An arginine on a β-strand, flanked by a valine and a nearby phenylalanine, marks the binding site on this PDZ domain-containing protein from Nitrospirota. Around it lie a helix bearing both acidic and aliphatic side chains and a loop that presents an aspartate and a proline. None of the binders described here has been made or assayed, so all structures and binding effects are predictions.

The target sequence, which may be one domain of the full protein, is: MTLEEATKLGEDFGMIVGDVDEEIKRELKLDQAQGVAVFEVIGNSRADYAGIKVRSVIKEIDKTEIRNMLDFGKAIKRGMKECNFTIGTYESADPGDPVGWGVNFHFVGCRRD

The starting design, a 90-residue minibinder, is: QRFKDAGLSPENVERLERILNGDFNEGARELRKLARSLPEEDRQKVVDVFEEMLKEVKAALKASGGSSEELKEQVQRLEDFLFIIKFARQ

The two are predicted to dock like this:
Amino acid sequence: MTLEEATKLGEDFGMIVGDVDEEIKRELKLDQAQGVAVFEVIGNSRADYAGIKVRSVIKEIDKTEIRNMLDFGKAIKRGMKECNFTIGTYESADPGDPVGWGVNFHFVGCRRD
Amino acid sequence: QRFKDAGLSPENVERLERILNGDFNEGARELRKLARSLPEEDRQKVVDVFEEMLKEVKAALKASGGSSEELKEQVQRLEDFLFIIKFARQ
Repeated sequence: MTLEEATKLGEDFGMIVGDVDEEIKRELKLDQAQGVAVFEVIGNSRADYAGIKVRSVIKEIDKTEIRNMLDFGKAIKRGMKECNFTIGTYESADPGDPVGWGVNFHFVGCRRD
Repeated sequence: QRFKDAGLSPENVERLERILNGDFNEGARELRKLARSLPEEDRQKVVDVFEEMLKEVKAALKASGGSSEELKEQVQRLEDFLFIIKFARQ
């Protein structure tokens, strides 16, 4: 699994993603520079229908910890092949509240193109 | 307006106004494209303007008692756009 492959798989699912680095960690006030951040959700995509939001940090897929784009690419590929899977994120739940962030779980159903 | 006063080109001012006034998903896509094409100096000008706007909307939300869904949506939108312009340069 290469970064290019993982990026393409994210795009096929309907989102533009990248590794959480130290700058993103500081901006989002994360505990660690780990996970995969969401920069764009493509309208009417599987990611959109699952409720994935821009500025979310993907932390797990089907109980697999997501630390980086490599973990993401492997897990999302399996999820899309097997149908019906869950994406766990850390995301804003109450905009404007500095402590309004929390864990959310997004259910992904089977979809045929 | 603010983008013009910040010294951005007329073309980029027009694009940014469309982004702010349009559909979120379309705006996010266009903003990501802009983030990749802008010189670093101009990108920072956009960041500064978004931060100013965000401060104002947050102040308005606080003044309203923190429960306005419209203002919460504006905060979310600006925070998302600020995140894109800052980090979605790849």

The binder meets the site mainly through helix 5. Its E79 and D80 form salt bridges with that arginine, target R55, while its F83 lies among target I24, L28, A37, F39 and R55. Binder K72, V75 and Q76 face the loop holding target D94 and P95, and binder K86 and F87 face the helix holding target E27. Helix 3 covers the surface near target E40. Each mutant is compared with the parent sequence, meaning the best design up to that point.

N25S+D80W is predicted to bind far worse than the starting design. In the parent sequence, binder N25 on helix 3 rests against target G43, and binder D80 touches target V54 while pairing with R55. The mutant cannot be placed reliably on the target, so its contacts are unknown. Exchanging a small carboxylate for a bulky neutral indole beside an arginine is a plausible cause, though the serine may contribute.

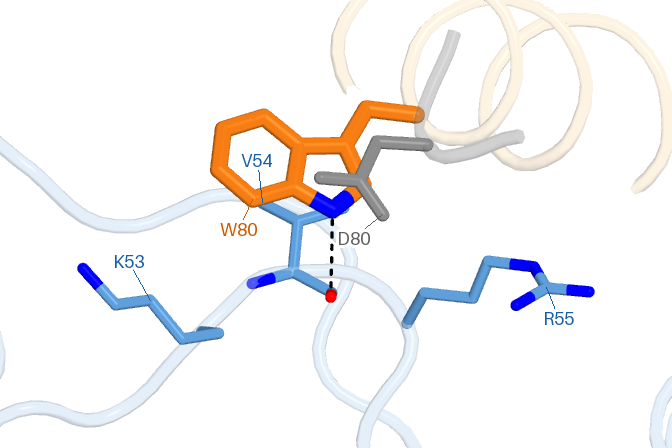
Binder D80W beside target K53, V54 and R55, with the old side chain in gray, the new one in orange and target residues in blue. The close-ups each come from a single predicted structure, whose polar contacts are dashed; the text follows the consensus of the predictions, so the two can differ.

D80P+F87W is far inferior by the score. The proline still touches target V54 but has no charge to offer R55, and proline generally strains a helix. Binder F87 lies against target E23, I24 and E27, whereas the tryptophan keeps the glutamates and loses the nonpolar I24. The salt bridge from binder K72 to target D94 also disappears. Either substitution could be responsible.

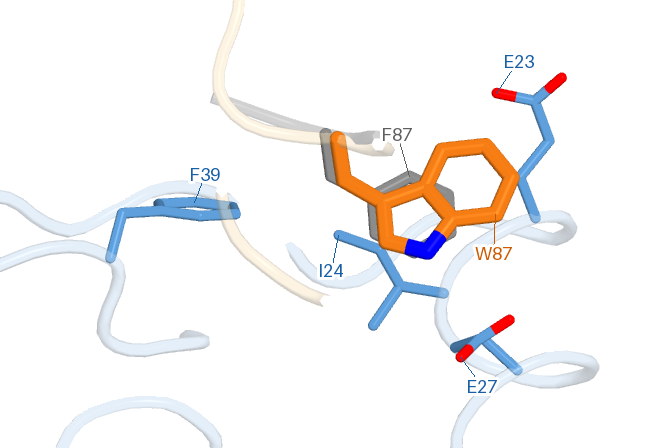
Binder F87W with target E23, I24, E27 and F39.

E79D+F87W is also predicted to bind far worse. Binder E79 normally pairs with target R55, and binder F87 covers the target helix, but no trustworthy complex emerges for this mutant. Aspartate keeps the charge on a side chain one methylene shorter, so it may reach the arginine poorly. Since the tryptophan is present again, the cost of that shortening cannot be separated out.

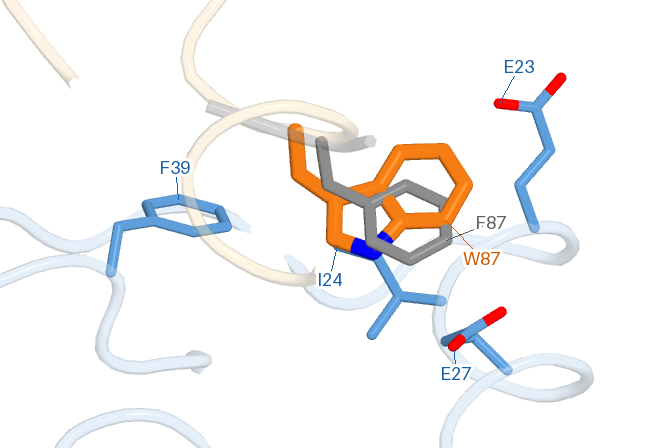
The binder's F87W substitution near target E23, I24, E27 and F39.

With E79R+K86N, the design is predicted to bind worse. The new arginine gives up the salt bridge to target R55, although it lies against R55 and P98 and hydrogen-bonds to the backbone of target P95. Binder K86 pairs with target E27 in the parent sequence, while the shorter, neutral asparagine finds no lasting partner. The salt bridges from binder K72 to target D94 and from binder D80 to target R55 go too, suggesting that charge pairing is disturbed along the helix.

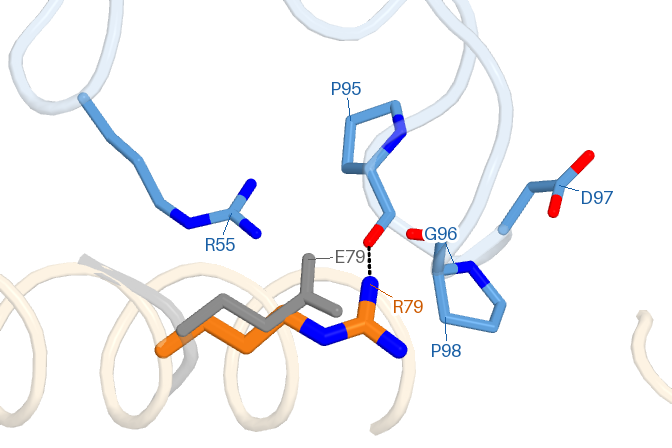
Binder E79R with target R55 and the stretch from P95 to P98.

By the score, N25T+D80Y is far inferior to the parent sequence. It alters the binder residues that meet target G43 and target V54 and R55, and its binding geometry is too uncertain to read. Tryptophan, proline and tyrosine at binder position 80 all remove the acid and all accompany large losses. This suggests that the aspartate matters, although each comes with a second substitution.

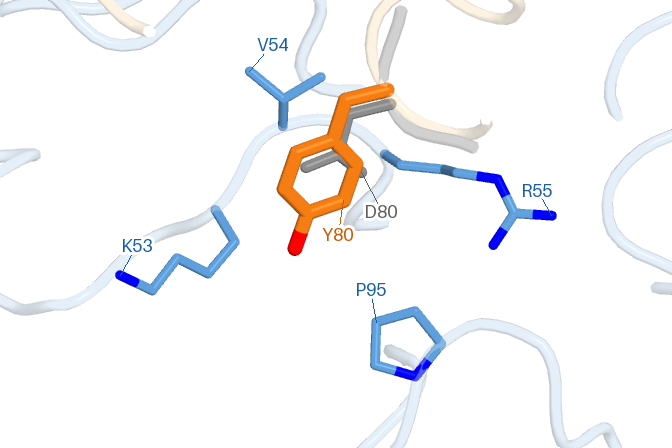
Binder D80Y among target K53, V54, R55 and P95.

R29E+F83R is predicted to bind far worse. Binder R29 on helix 3 lies against target E40, so a glutamate there would bring like charges together. An arginine in place of binder F83 would push a charged group into the largely nonpolar patch around target L28 and F39, next to the positive R55. Both explanations are inferred from the parent sequence, since the mutant has no dependable placement.

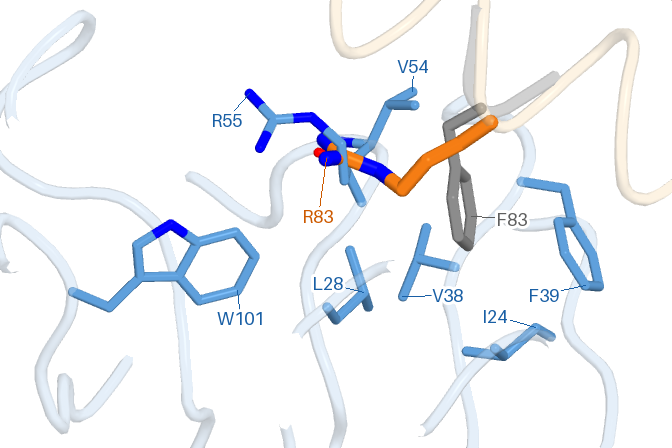
Binder F83R, laid onto the pose of the parent sequence, with target I24, L28, F39, V54 and R55.

D23P+Q76E is about level with the parent sequence by the score and is not carried forward. Binder position 23 is in a loop and makes no persistent target contact as either residue. At binder position 76, glutamate leans on target P95 just as the similarly shaped glutamine does. Elsewhere, binder R29 gains a salt bridge with target E40, and binder A88 leaves target F39, with no evident net effect.

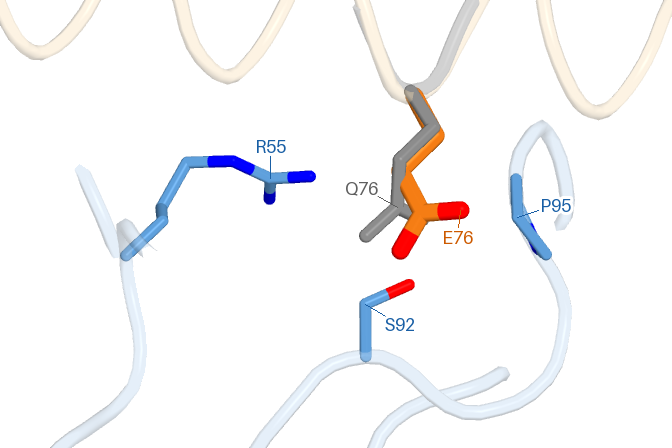
Binder Q76E near target R55, S92 and P95.

For V75K+Q76F, predicted binding is far worse. Both original binder residues sit against target P95. The phenylalanine keeps that contact, while the lysine trades the valine's packing for a hydrogen bond to the proline's backbone. Binder K72 loses its salt bridge to target D94, and binder E79 no longer packs closely with target R55. The larger side chains may shift this end of helix 5 out of its fit.

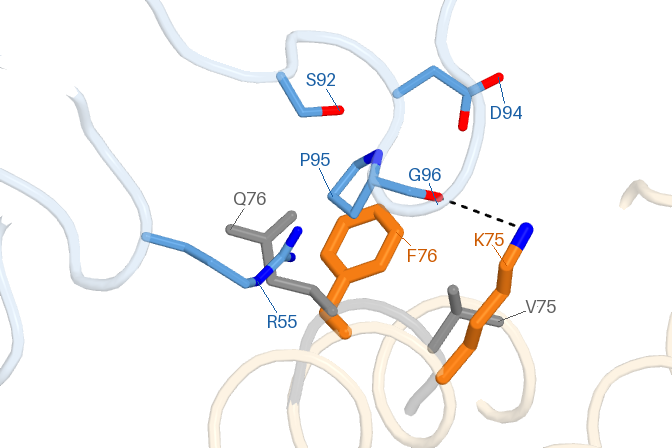
Binder V75K+Q76F with target R55, S92, D94, P95 and G96.

R32F+F83Q is far inferior by the score. In the parent sequence, binder R32 on helix 3 touches target I16 and pairs with target E40, an ionic interaction that phenylalanine cannot supply. Glutamine at binder position 83 offers a polar amide to the patch that the phenyl ring fills. The modelled complex is unreliable, so the loss cannot be assigned to either position.

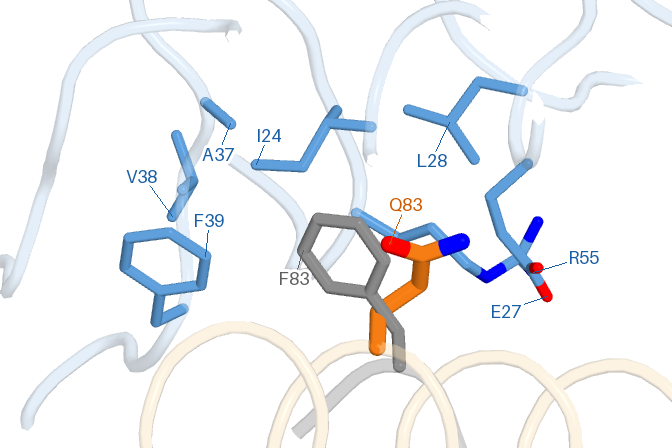
Binder F83Q, superimposed on the pose of the parent sequence, with target I24, L28, A37, F39 and R55.

Q76H+E79Q is predicted to bind far worse. The histidine stays on target P95, the glutamine at binder position 79 stays against target R55, and binder V75 even gains contact with target G96. What disappears is the salt bridge from position 79 to R55. Because glutamine nearly matches glutamate in shape, the missing charge is the likeliest explanation, though the histidine is not ruled out.

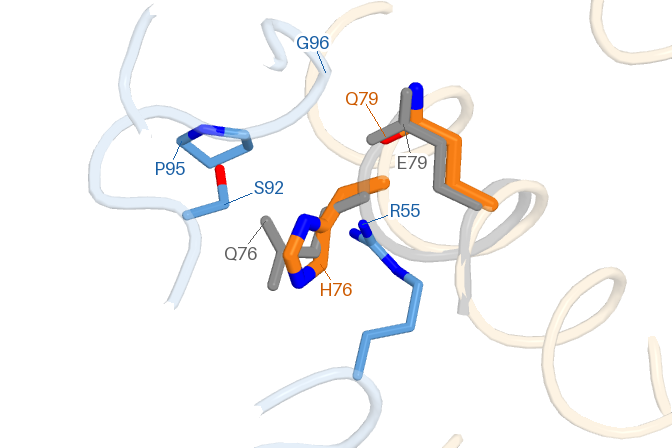
Binder Q76H+E79Q beside target R55, S92, P95 and G96.

R32S+F83Y comes out far inferior by the score. Serine is too short and lacks the charge to replace binder R32 at target I16 and E40. Tyrosine keeps the ring of binder F83 but adds a hydroxyl, which may be hard to bury near target L28 and A37. No credible binding mode is available to check this. Every replacement of F83 so far accompanies the removal of a helix 3 arginine, so its importance remains an inference.

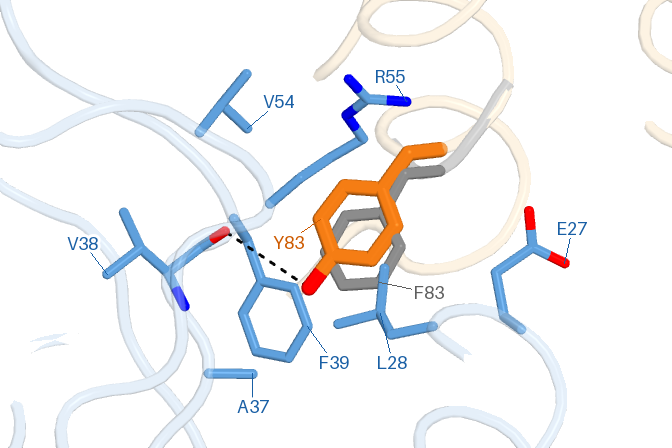
Binder F83Y surrounded by target E27, L28, A37, F39, V54 and R55.

K86A+F87Y is predicted to bind far worse than the parent sequence. The alanine loses the lysine's salt bridge to target E27 and only grazes target E23. The tyrosine meets target F39 instead of E23, I24 and E27, so the binder largely lets go of the target helix, which probably explains the drop. Contacts from binder R32 to target I16 and from binder A88 to target F39 are also lost.

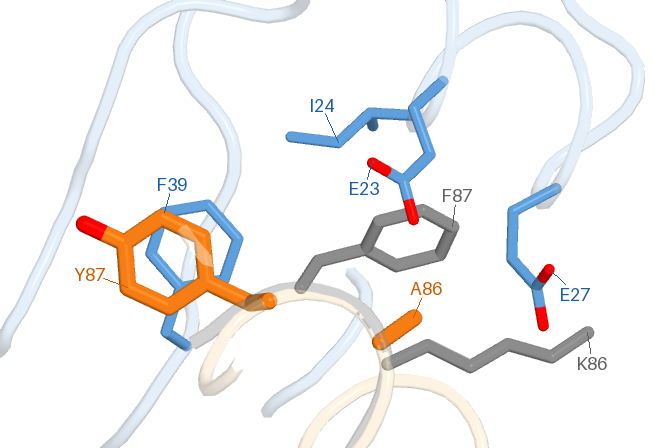
Binder K86A+F87Y with target E23, I24, E27 and F39.

E79R+A88G is inferior by the score. The arginine puts a positive charge close to target R55, where the glutamate is complementary. It pairs with target D94 instead, while binder K72 loses that partner and binder Q76 leaves target P95. In the loop after helix 5, glycine retains only a trace of the alanine's contact with target F39. Both E79R mutants lose less than those carrying E79D or E79Q, perhaps because the long arginine finds partners in the target loop.

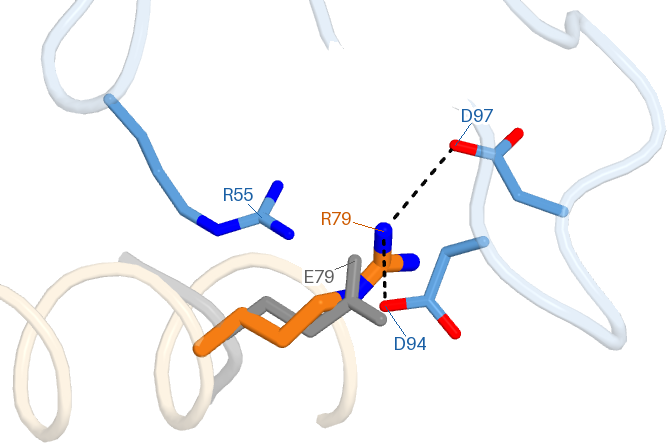
Binder E79R near target R55, D94 and D97.

N25L+K45R is predicted to bind better and becomes the parent sequence. Where binder N25 rests on target G43, the leucine reaches V41 on a target strand, making a nonpolar contact suited to its branched hydrocarbon side chain. Binder position 45, on helix 4, has no sustained target contact as lysine or arginine. The leucine is therefore the more likely source of the gain, though it is not tried alone. The improvement comes despite binder A88 losing touch with target F39.

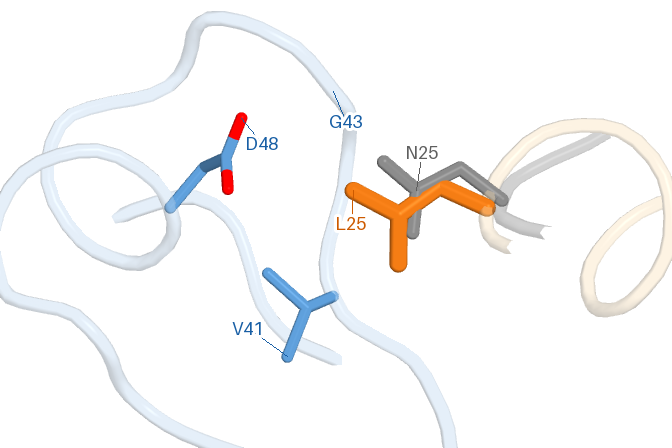
Binder N25L with target V41, G43 and D48.

G22A+Q90R, added to that parent sequence, is superior by the score and is carried forward in turn. Binder Q90, the C-terminal residue, lies against target F39. The arginine keeps this contact and adds salt bridges to target D21 and E23, so its length and charge appear to suit an aromatic surface with an acidic rim. Binder position 22 is in a loop with no regular target contact before or after, though an indirect effect of the alanine is possible.

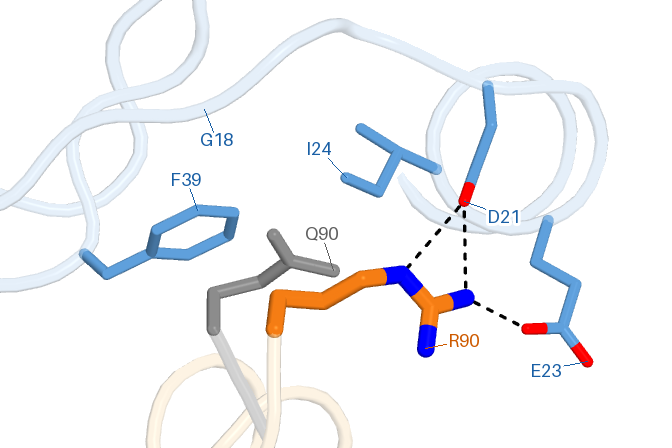
Binder Q90R beside target G18, D21, E23, I24 and F39.

R32M+I84L is predicted to bind far worse than the updated parent sequence. The methionine only brushes target E40, with which binder R32 forms a salt bridge, and binder R29 also comes away from E40. On helix 5, the leucine keeps the contact of binder I84 with target V54 and adds one with F39. The contacts point to the lost charge pair, consistent with the R32F and R32S mutants, although a poor fit of the leucine cannot be excluded.

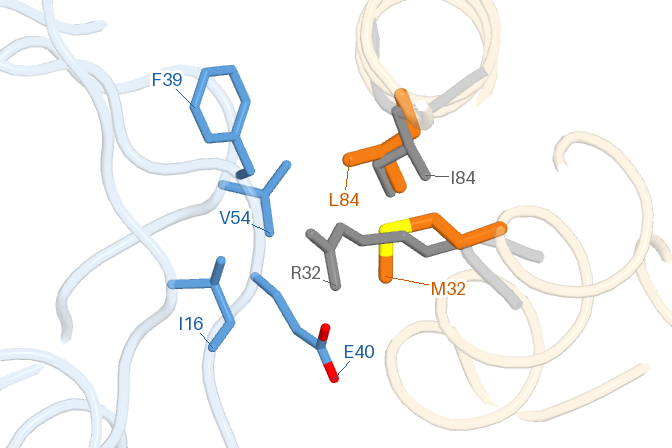
Binder R32M+I84L with target I16, F39, E40 and V54.

The best design overall is G22A+N25L+K45R+Q90R, which has a confidently modelled interface and is predicted to bind far better than the start. Its sequence is: QRFKDAGLSPENVERLERILNADFLEGARELRKLARSLPEEDRQRVVDVFEEMLKEVKAALKASGGSSEELKEQVQRLEDFLFIIKFARR

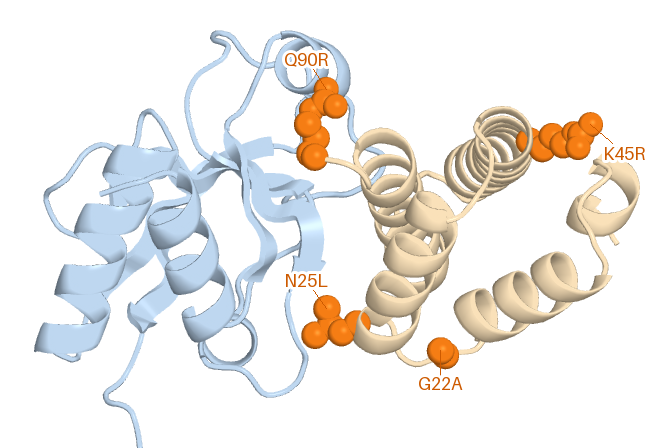
The whole final complex, with the target in pale blue, the binder in pale orange and side chains that differ from the start as orange spheres.

Against this target, the predictions favor a nonpolar center bordered by matched charges, with the caveat that all substitutions come in pairs. The center is binder F83 on target L28, F39 and R55, binder I84 on target V54, and binder F87 between the target helix and F39. Binder E79 and D80 supply the acids for target R55. Positive binder side chains meet the target's acids, with K72 at D94, R32 at E40 and K86 at E27. Beside target P95, the predictions favor valine at binder position 75 and accept glutamine or glutamate at 76.

The predicted gains appear to come from the edges, with an aliphatic side chain at binder position 25 against target V41 and D48, and a long positive one at position 90 reaching target D21 and E23. The changes to avoid, by the same predictions, are neutralizing or reversing the paired charges, putting polar groups at binder position 83, replacing binder F87 with a larger aromatic ring, and crowding target P95 with bulkier side chains.